How does a small helical protein grip a surface where hydrophobic side chains lie among lysines and arginines, and where a helix sits beside a strand? Any binder to such a site must displace water from both oily and charged groups. Here the target is an Smr domain-containing protein, and the binder is a 94-residue minibinder. Every structure, and every gain, loss or lack of change, is computed rather than measured.

Target sequence: MAKLVLDLHDIYNKGGQIEAELHRVMNQAVEKKISPVEIIPGKGSGQLKKHVLRFLAQPDIKKLYHRLEKDDKNFGRVFVHFKF

Starting binder: NNEEIKNFSALTIANFLMYIGRMPDSDKQAGKILANKDDERLKGLIEASKRLAKDEDDRRTLEIFLEIFIKDKEASPNMKRLAKLLLKVVKEAQ

Predicted starting complex, target first:
């Protein structure tokens, strides 16, 4: 399957791990040329979604991918599309 | 298609700005958008930003990207001006 999914529901209480997992999935996508990456921030207060968006907006990170897409029907899932 | 820009989501605006910012002549391209108040892209971006400012999630999403574009050391001056203009629109429309 050419799909890579990061579900942050399982690690929401481990702030340092969130950043590490985001870096890991982005690096994995680049290394294996997998697109898109699906990031599932969960429902909560929306704080994790904002963390994900701030991560993706960083200059060093935004250079890695081509565009973003959100799926409003699935609790604001964010798809990161790469151009290999 | 400039008509579609006014209907952009917050992430689509972010994608559009990232696209312009990646161009080799990004400063010139952003400058063209800013130089002409009748530019359909500029009008569309302003209209979309006003609409998005009314919803908390859309507004915050757009603000996150605009604030980071403004602070990006590698962003061209006109890209920063465009991002600042849209941020002002968002803040004034809420």
């Amino acid at each position: 399957m050419a799909k890579l999914v990061l579900d942050l529901h399982d690690i929401y209480n481990k702030g340092g791990q969130i950043e590490a997992e985001l870096h890991r999935v982005m690096n994995q996508a680049v290394e294996k040329k997998i697109s898109p990456v699906e990031i599932i921030p969960g429902k909560g207060s929306g704080q994790l979604k904002k963390h994900v968006l701030r991560f993706l907006a960083q200059p060093d990170i935004k250079k890695l991918y081509h565009r973003l897409e959100k799926d409003d029907k699935n609790f604001g899932r964010v798809f990161v599309h790469f151009k290999f | 298609n400039n008509e579609e820009i006014k209907n952009f989501s917050a992430l689509t605006i972010a994608n559009f700005l990232m696209y312009i910012g990646r161009m080799p002549d990004s400063d010139k391209q952003a400058g063209k958008i800013l130089a002409n108040k009748d530019d359909e892209r500029l009008k569309g971006l302003i209209e979309a930003s006003k609409r998005l400012a009314k919803d908390e999630d859309d507004r915050r999403t757009l603000e996150i990207f605009l604030e980071i574009f403004i602070k990006d050391k590698e962003a061209s001056p006109n890209m920063k001006r465009l991002a600042k203009l849209l941020l002002k629109v968002v803040k004034e429309a809420q």

Each variant is made from the parent sequence, the best design so far, and compared with it. All mutations are in the binder.

Problem: What does N15I, in the binder's helix 2, do to the complex?

Solution: Predicted affinity decreases sharply. N15 rests against target R67 and L68 and hydrogen-bonds to the L68 backbone, whereas the variant has no reliable bound pose. Isoleucine's side chain cannot make that bond, a likely reason for the loss.

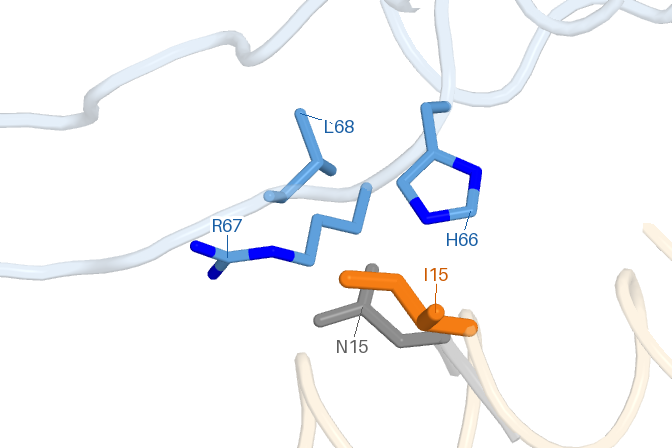
N15I is overlaid on the parent's pose, with the old side chain gray, the new one orange, and target H66, R67 and L68 blue. Dashes in these pictures mark polar contacts in a single prediction; only those that persist from model to model count as bonds in the text.

Problem: How does I64W, in helix 5, compare with the parent sequence?

Solution: It brings a large predicted loss. I64 nestles against target K50, L53 and R54, and with tryptophan the binder cannot be placed confidently. The indole is probably too bulky for this space.

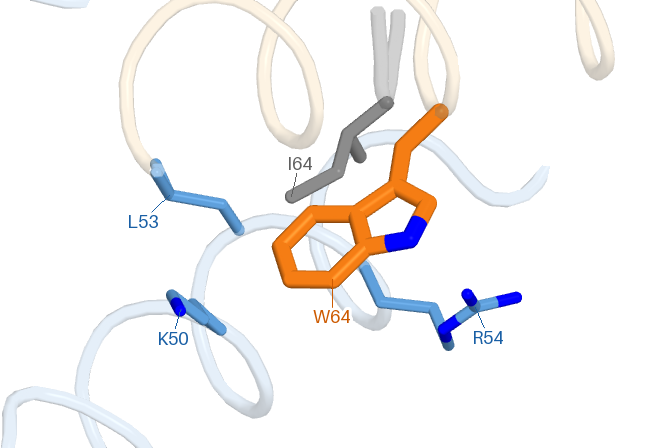
I64W is shown with target K50, L53 and R54.

Problem: What follows from I68L, an exchange of isomers one turn along helix 5?

Solution: It is predicted to destabilize the complex severely. I68 touches target A57, while the leucine variant finds no convincing pose. That contact does not explain so large an effect.

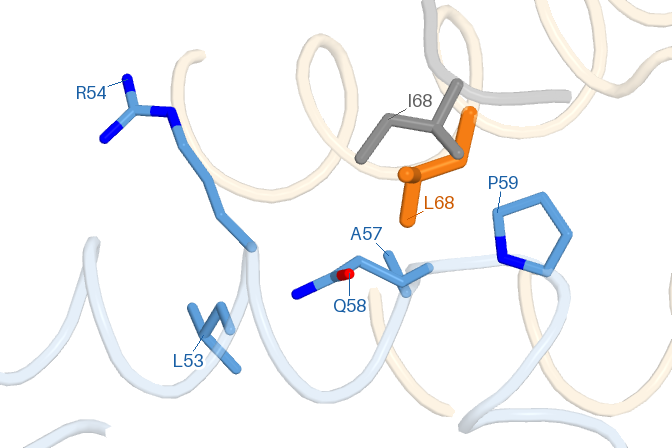
I68L is laid onto the parent's pose near target R54, A57, Q58 and P59.

Problem: What happens when L11F+I64W adds an aromatic ring to each of helices 2 and 5?

Solution: The predicted effect is strongly negative. In the parent sequence, L11 lies along target L68, E69 and K70, and I64 meets the target helix; the variant has no dependable pose. Since I64W does this alone, we cannot judge L11F.

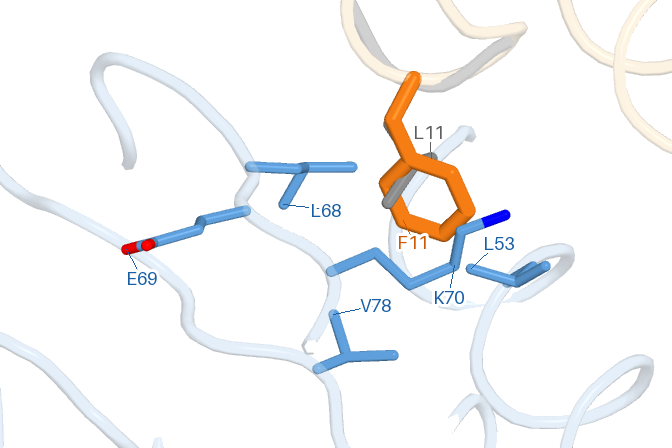
L11F appears with target L53, L68, E69, K70 and V78.

Problem: How does R60Y, in helix 5, change the picture?

Solution: Predicted affinity increases greatly, and this variant becomes the parent sequence. R60 presses a positive charge close to target K50. Tyrosine keeps the contact with K50 and hydrogen-bonds to target R54. Relief of charge repulsion plausibly accounts for much of the gain.

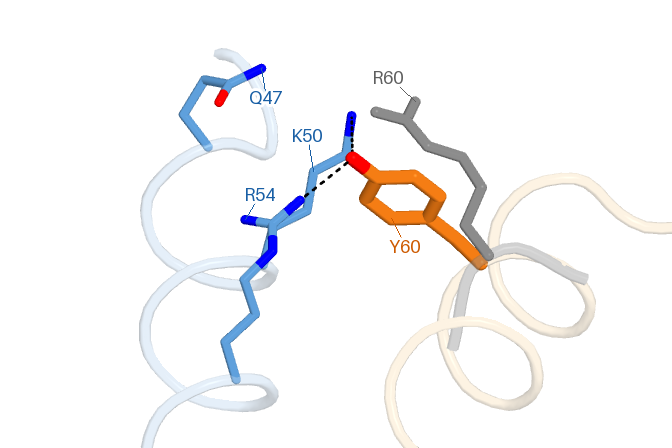
R60Y is shown beside target Q47, K50 and R54.

Problem: What comes of D58E, which lengthens an acid in helix 5 by one methylene?

Solution: There is a predicted gain, and the mutation is carried forward. D58 pairs with target K70 in the starting design but has no steady partner in the current parent sequence. E58 makes that salt bridge, perhaps because it reaches the lysine more easily.

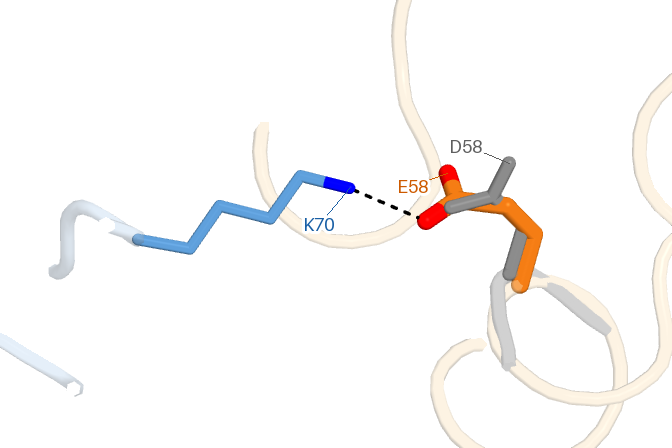
D58E is drawn with target K70.

Problem: What should we expect from F69I, late in helix 5?

Solution: It is expected to hurt. F69 leans on target K62, which isoleucine only grazes. Nearby, I64 loses target K50, F65 loses target L53, and I68 trades target R54 for P59, suggesting that the helix settles differently.

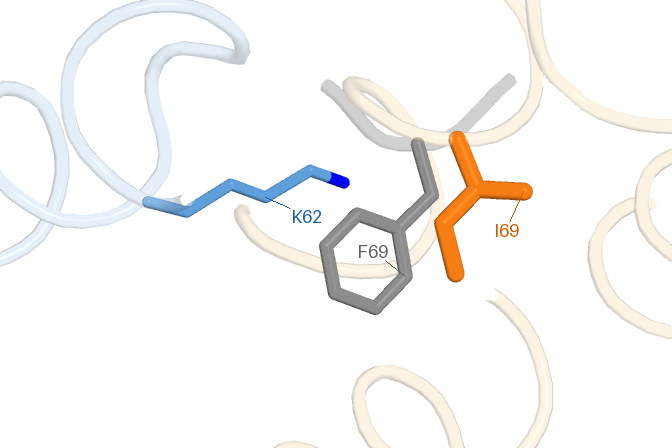
F69I is shown next to target K62.

Problem: How does the binder fare with R22Y, in helix 2?

Solution: Predicted affinity decreases steeply. R22 hydrogen-bonds to the backbone of target K62, Y65 and H66, while tyrosine touches and bonds to K62 alone. A hydroxyl apparently cannot replace the spread of donors on a guanidinium group. Binder E58 also ends up near the like charge of target D72, and I68 loses target Q58.

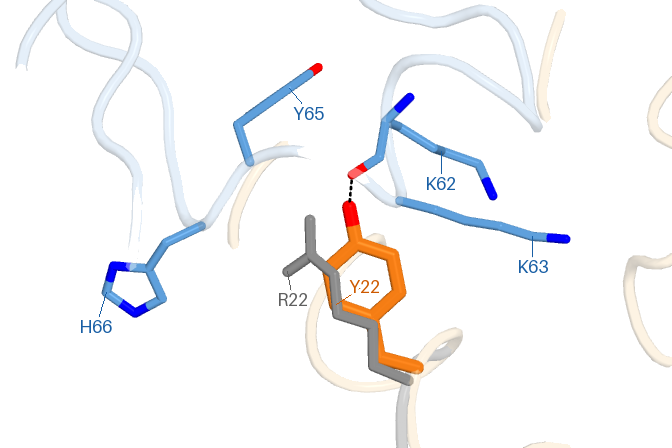
R22Y appears with target K62, K63, Y65 and H66.

Problem: What does I64F do in the middle of helix 5?

Solution: It is predicted to destabilize the complex greatly. Phenylalanine keeps target R54 but gives up K50 and L53 for A57. F65 also loses target L53, and I68 loses target R54 and Q58, although R22 gains packing against target H66. As with tryptophan, the ring seems to fit poorly.

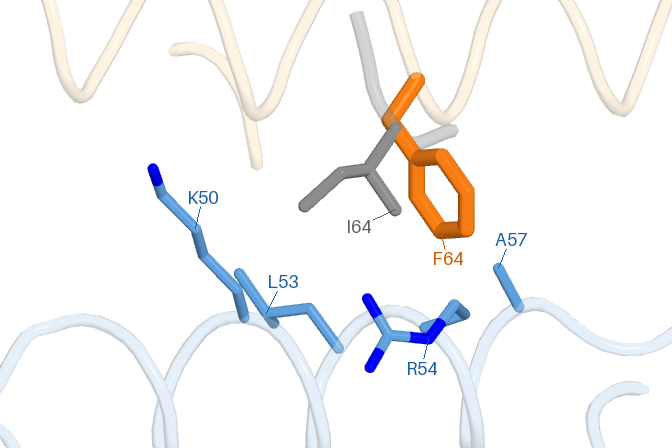
I64F is shown among target K50, L53, R54 and A57.

Problem: What is the joint effect of F65M+I68Q, both in helix 5?

Solution: The pair gives a predicted loss. F65 covers target L53, A57 and L68, and I68 spans target R54, A57 and Q58; each replacement retains only A57. I64 and F69 lose contacts too, while R22 and Y60 gain some. Thinner hydrophobic packing is a reasonable explanation, but neither mutation can be singled out.

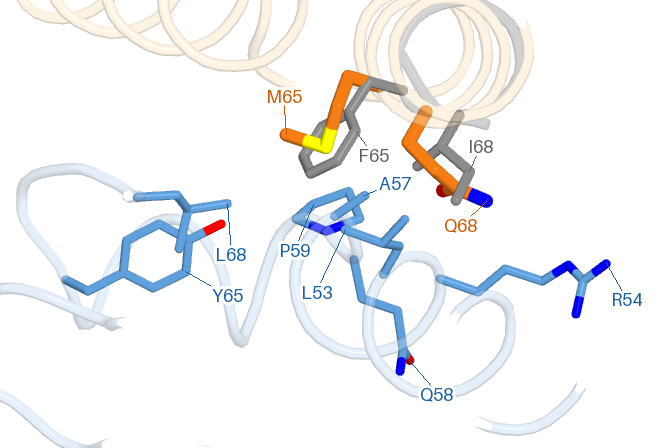
F65M+I68Q is drawn with target residues including L53, R54, A57, Q58 and L68.

Problem: Where does Y60D+I68A, which shortens two side chains in helix 5, leave us?

Solution: It is predicted to stabilize the complex, and both mutations join the parent sequence. Y60, by now merely resting against target K50, gives way to an aspartate that also forms a salt bridge with it. A68 keeps target A57 and lets go of R54 and Q58. The new charge pair is an appealing explanation, though the two mutations are not tested separately.

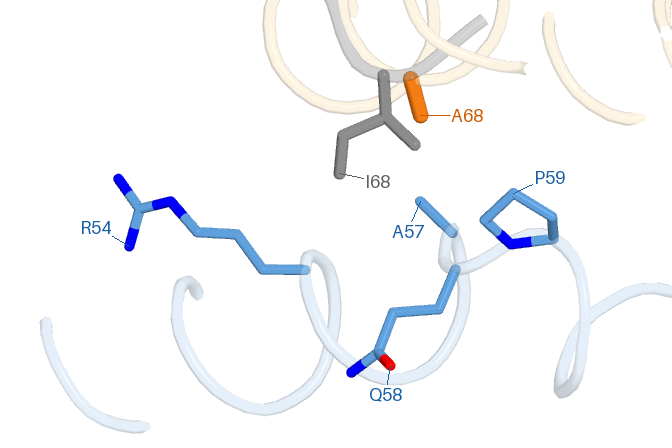
I68A is shown with target R54, A57, Q58 and P59.

Problem: What about I64Q+D72A, one mutation in helix 5 and one in the following loop?

Solution: Together they are expected to hurt badly. In the parent sequence, I64 sits against target K50, L53 and R54, while D72 touches target P59 and pairs with K62. No trustworthy pose emerges for the variant. Making a packing residue polar, removing a salt bridge, or both could be responsible.

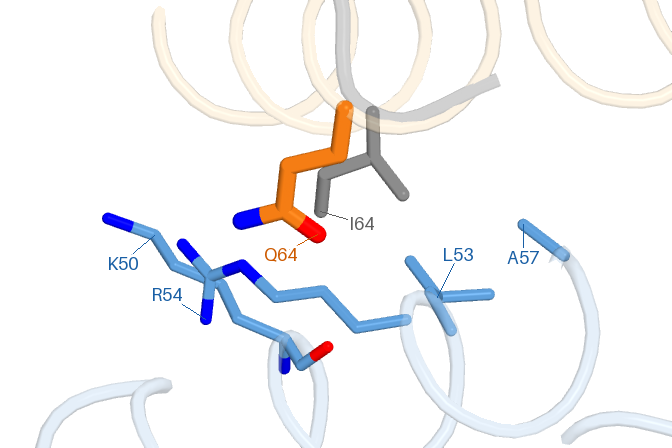
I64Q is overlaid on the parent's pose beside target K50, L53, R54 and A57.

Problem: What does D72L do by itself in that binder loop?

Solution: The predicted loss is large. Leucine still touches target P59 but cannot form the salt bridge to K62. E74 also loses its bridge to target K63, and N15 its packing against target L68. The acid may help position more of the binder than just its own loop.

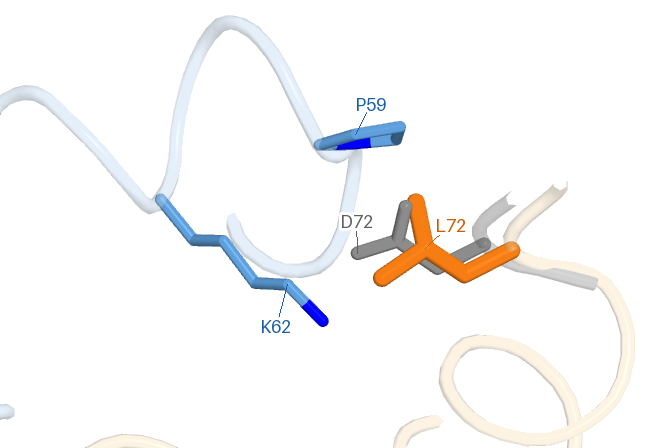
D72L appears beside target P59 and K62.

Problem: How does M18Y, in helix 2, affect the design?

Solution: Predicted affinity is essentially unchanged, and the parent sequence keeps methionine. Both side chains lie against target K62 and Y65, and tyrosine adds a hydrogen bond to Y65. That bond may only repay the cost of stripping water from the hydroxyl.

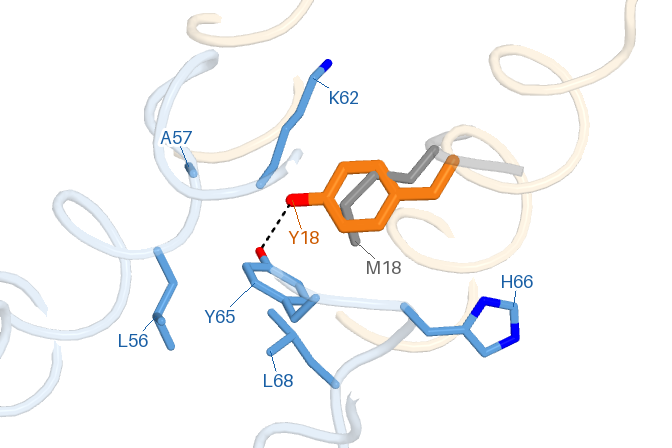
M18Y is shown with target residues including K62, Y65 and H66.

Problem: What results when F65D puts another acid into helix 5?

Solution: Predicted affinity decreases drastically. F65 lies on target L53, A57 and L68, and with aspartate the binder has no credible placement. Burying a charge against this nonpolar patch, while losing the ring, is probably too costly.

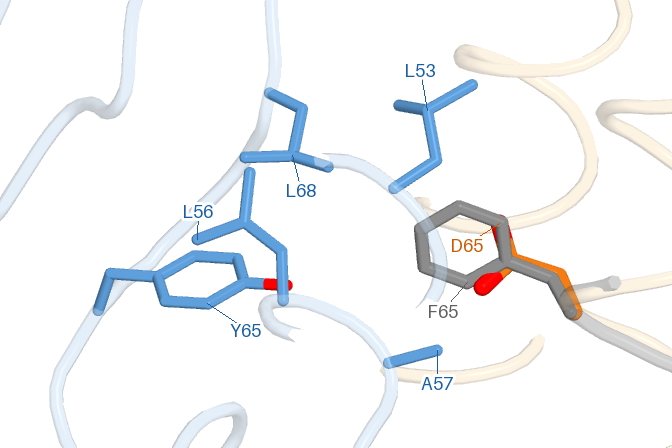
F65D is drawn with target L53, L56, A57, Y65 and L68.

Problem: What happens when E74G removes a side chain from the binder's loop?

Solution: The predicted effect is about neutral, and the mutation is not kept. E74 forms a salt bridge with target K63, while glycine has no lasting contact. This ion pair may be exposed enough that water serves about as well.

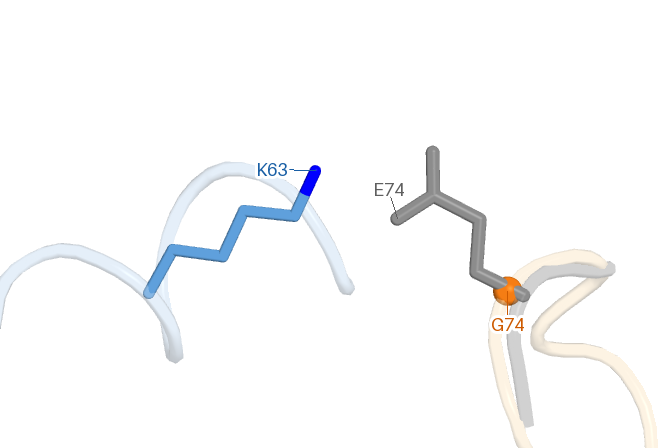
E74G is shown with target K63.

The best design overall carries D58E+R60D+I68A relative to the start, with a large predicted gain in affinity and a confidently modelled interface.

Final binder: NNEEIKNFSALTIANFLMYIGRMPDSDKQAGKILANKDDERLKGLIEASKRLAKDEDERDTLEIFLEAFIKDKEASPNMKRLAKLLLKVVKEAQ

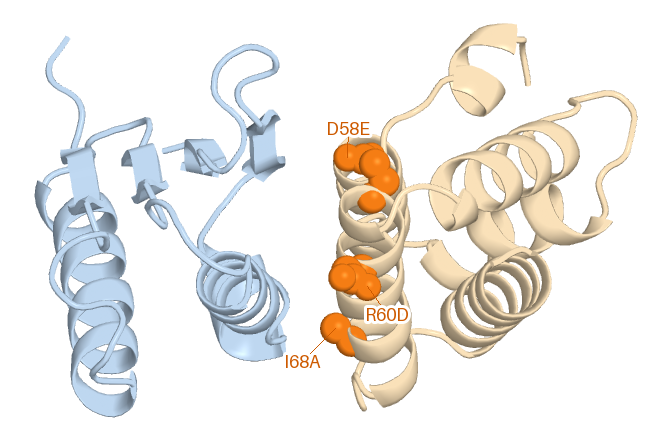
The final complex shows the target in pale blue and the binder in pale orange, with the side chains changed by D58E+R60D+I68A as orange spheres.

What, then, does this target want from a binder? The predictions favor a hydrophobic center, with binder I64 and F65, alongside T61, covering target L53 and its neighbors, and L11 lying along the target strand. They disfavor aromatic rings at 64 and an acid at 65. Alanine at 68 suits the best design, whereas leucine there fares poorly in the starting one. Isoleucine at 69 is also disfavored, although F69 makes no steady contact in the final model.

Around that center, the predictions favor binder N15 and R22 for hydrogen bonds to the target backbone, and acids facing the target's lysines: E58 toward K70, D60 toward K50 and D72 toward K62. They argue against a positive charge at 60 and against trading N15, R22 or D72 for more hydrophobic side chains. Binder positions 18 and 74 appear more forgiving, accepting tyrosine and glycine respectively, so a polar contact gained or lost need not change predicted affinity.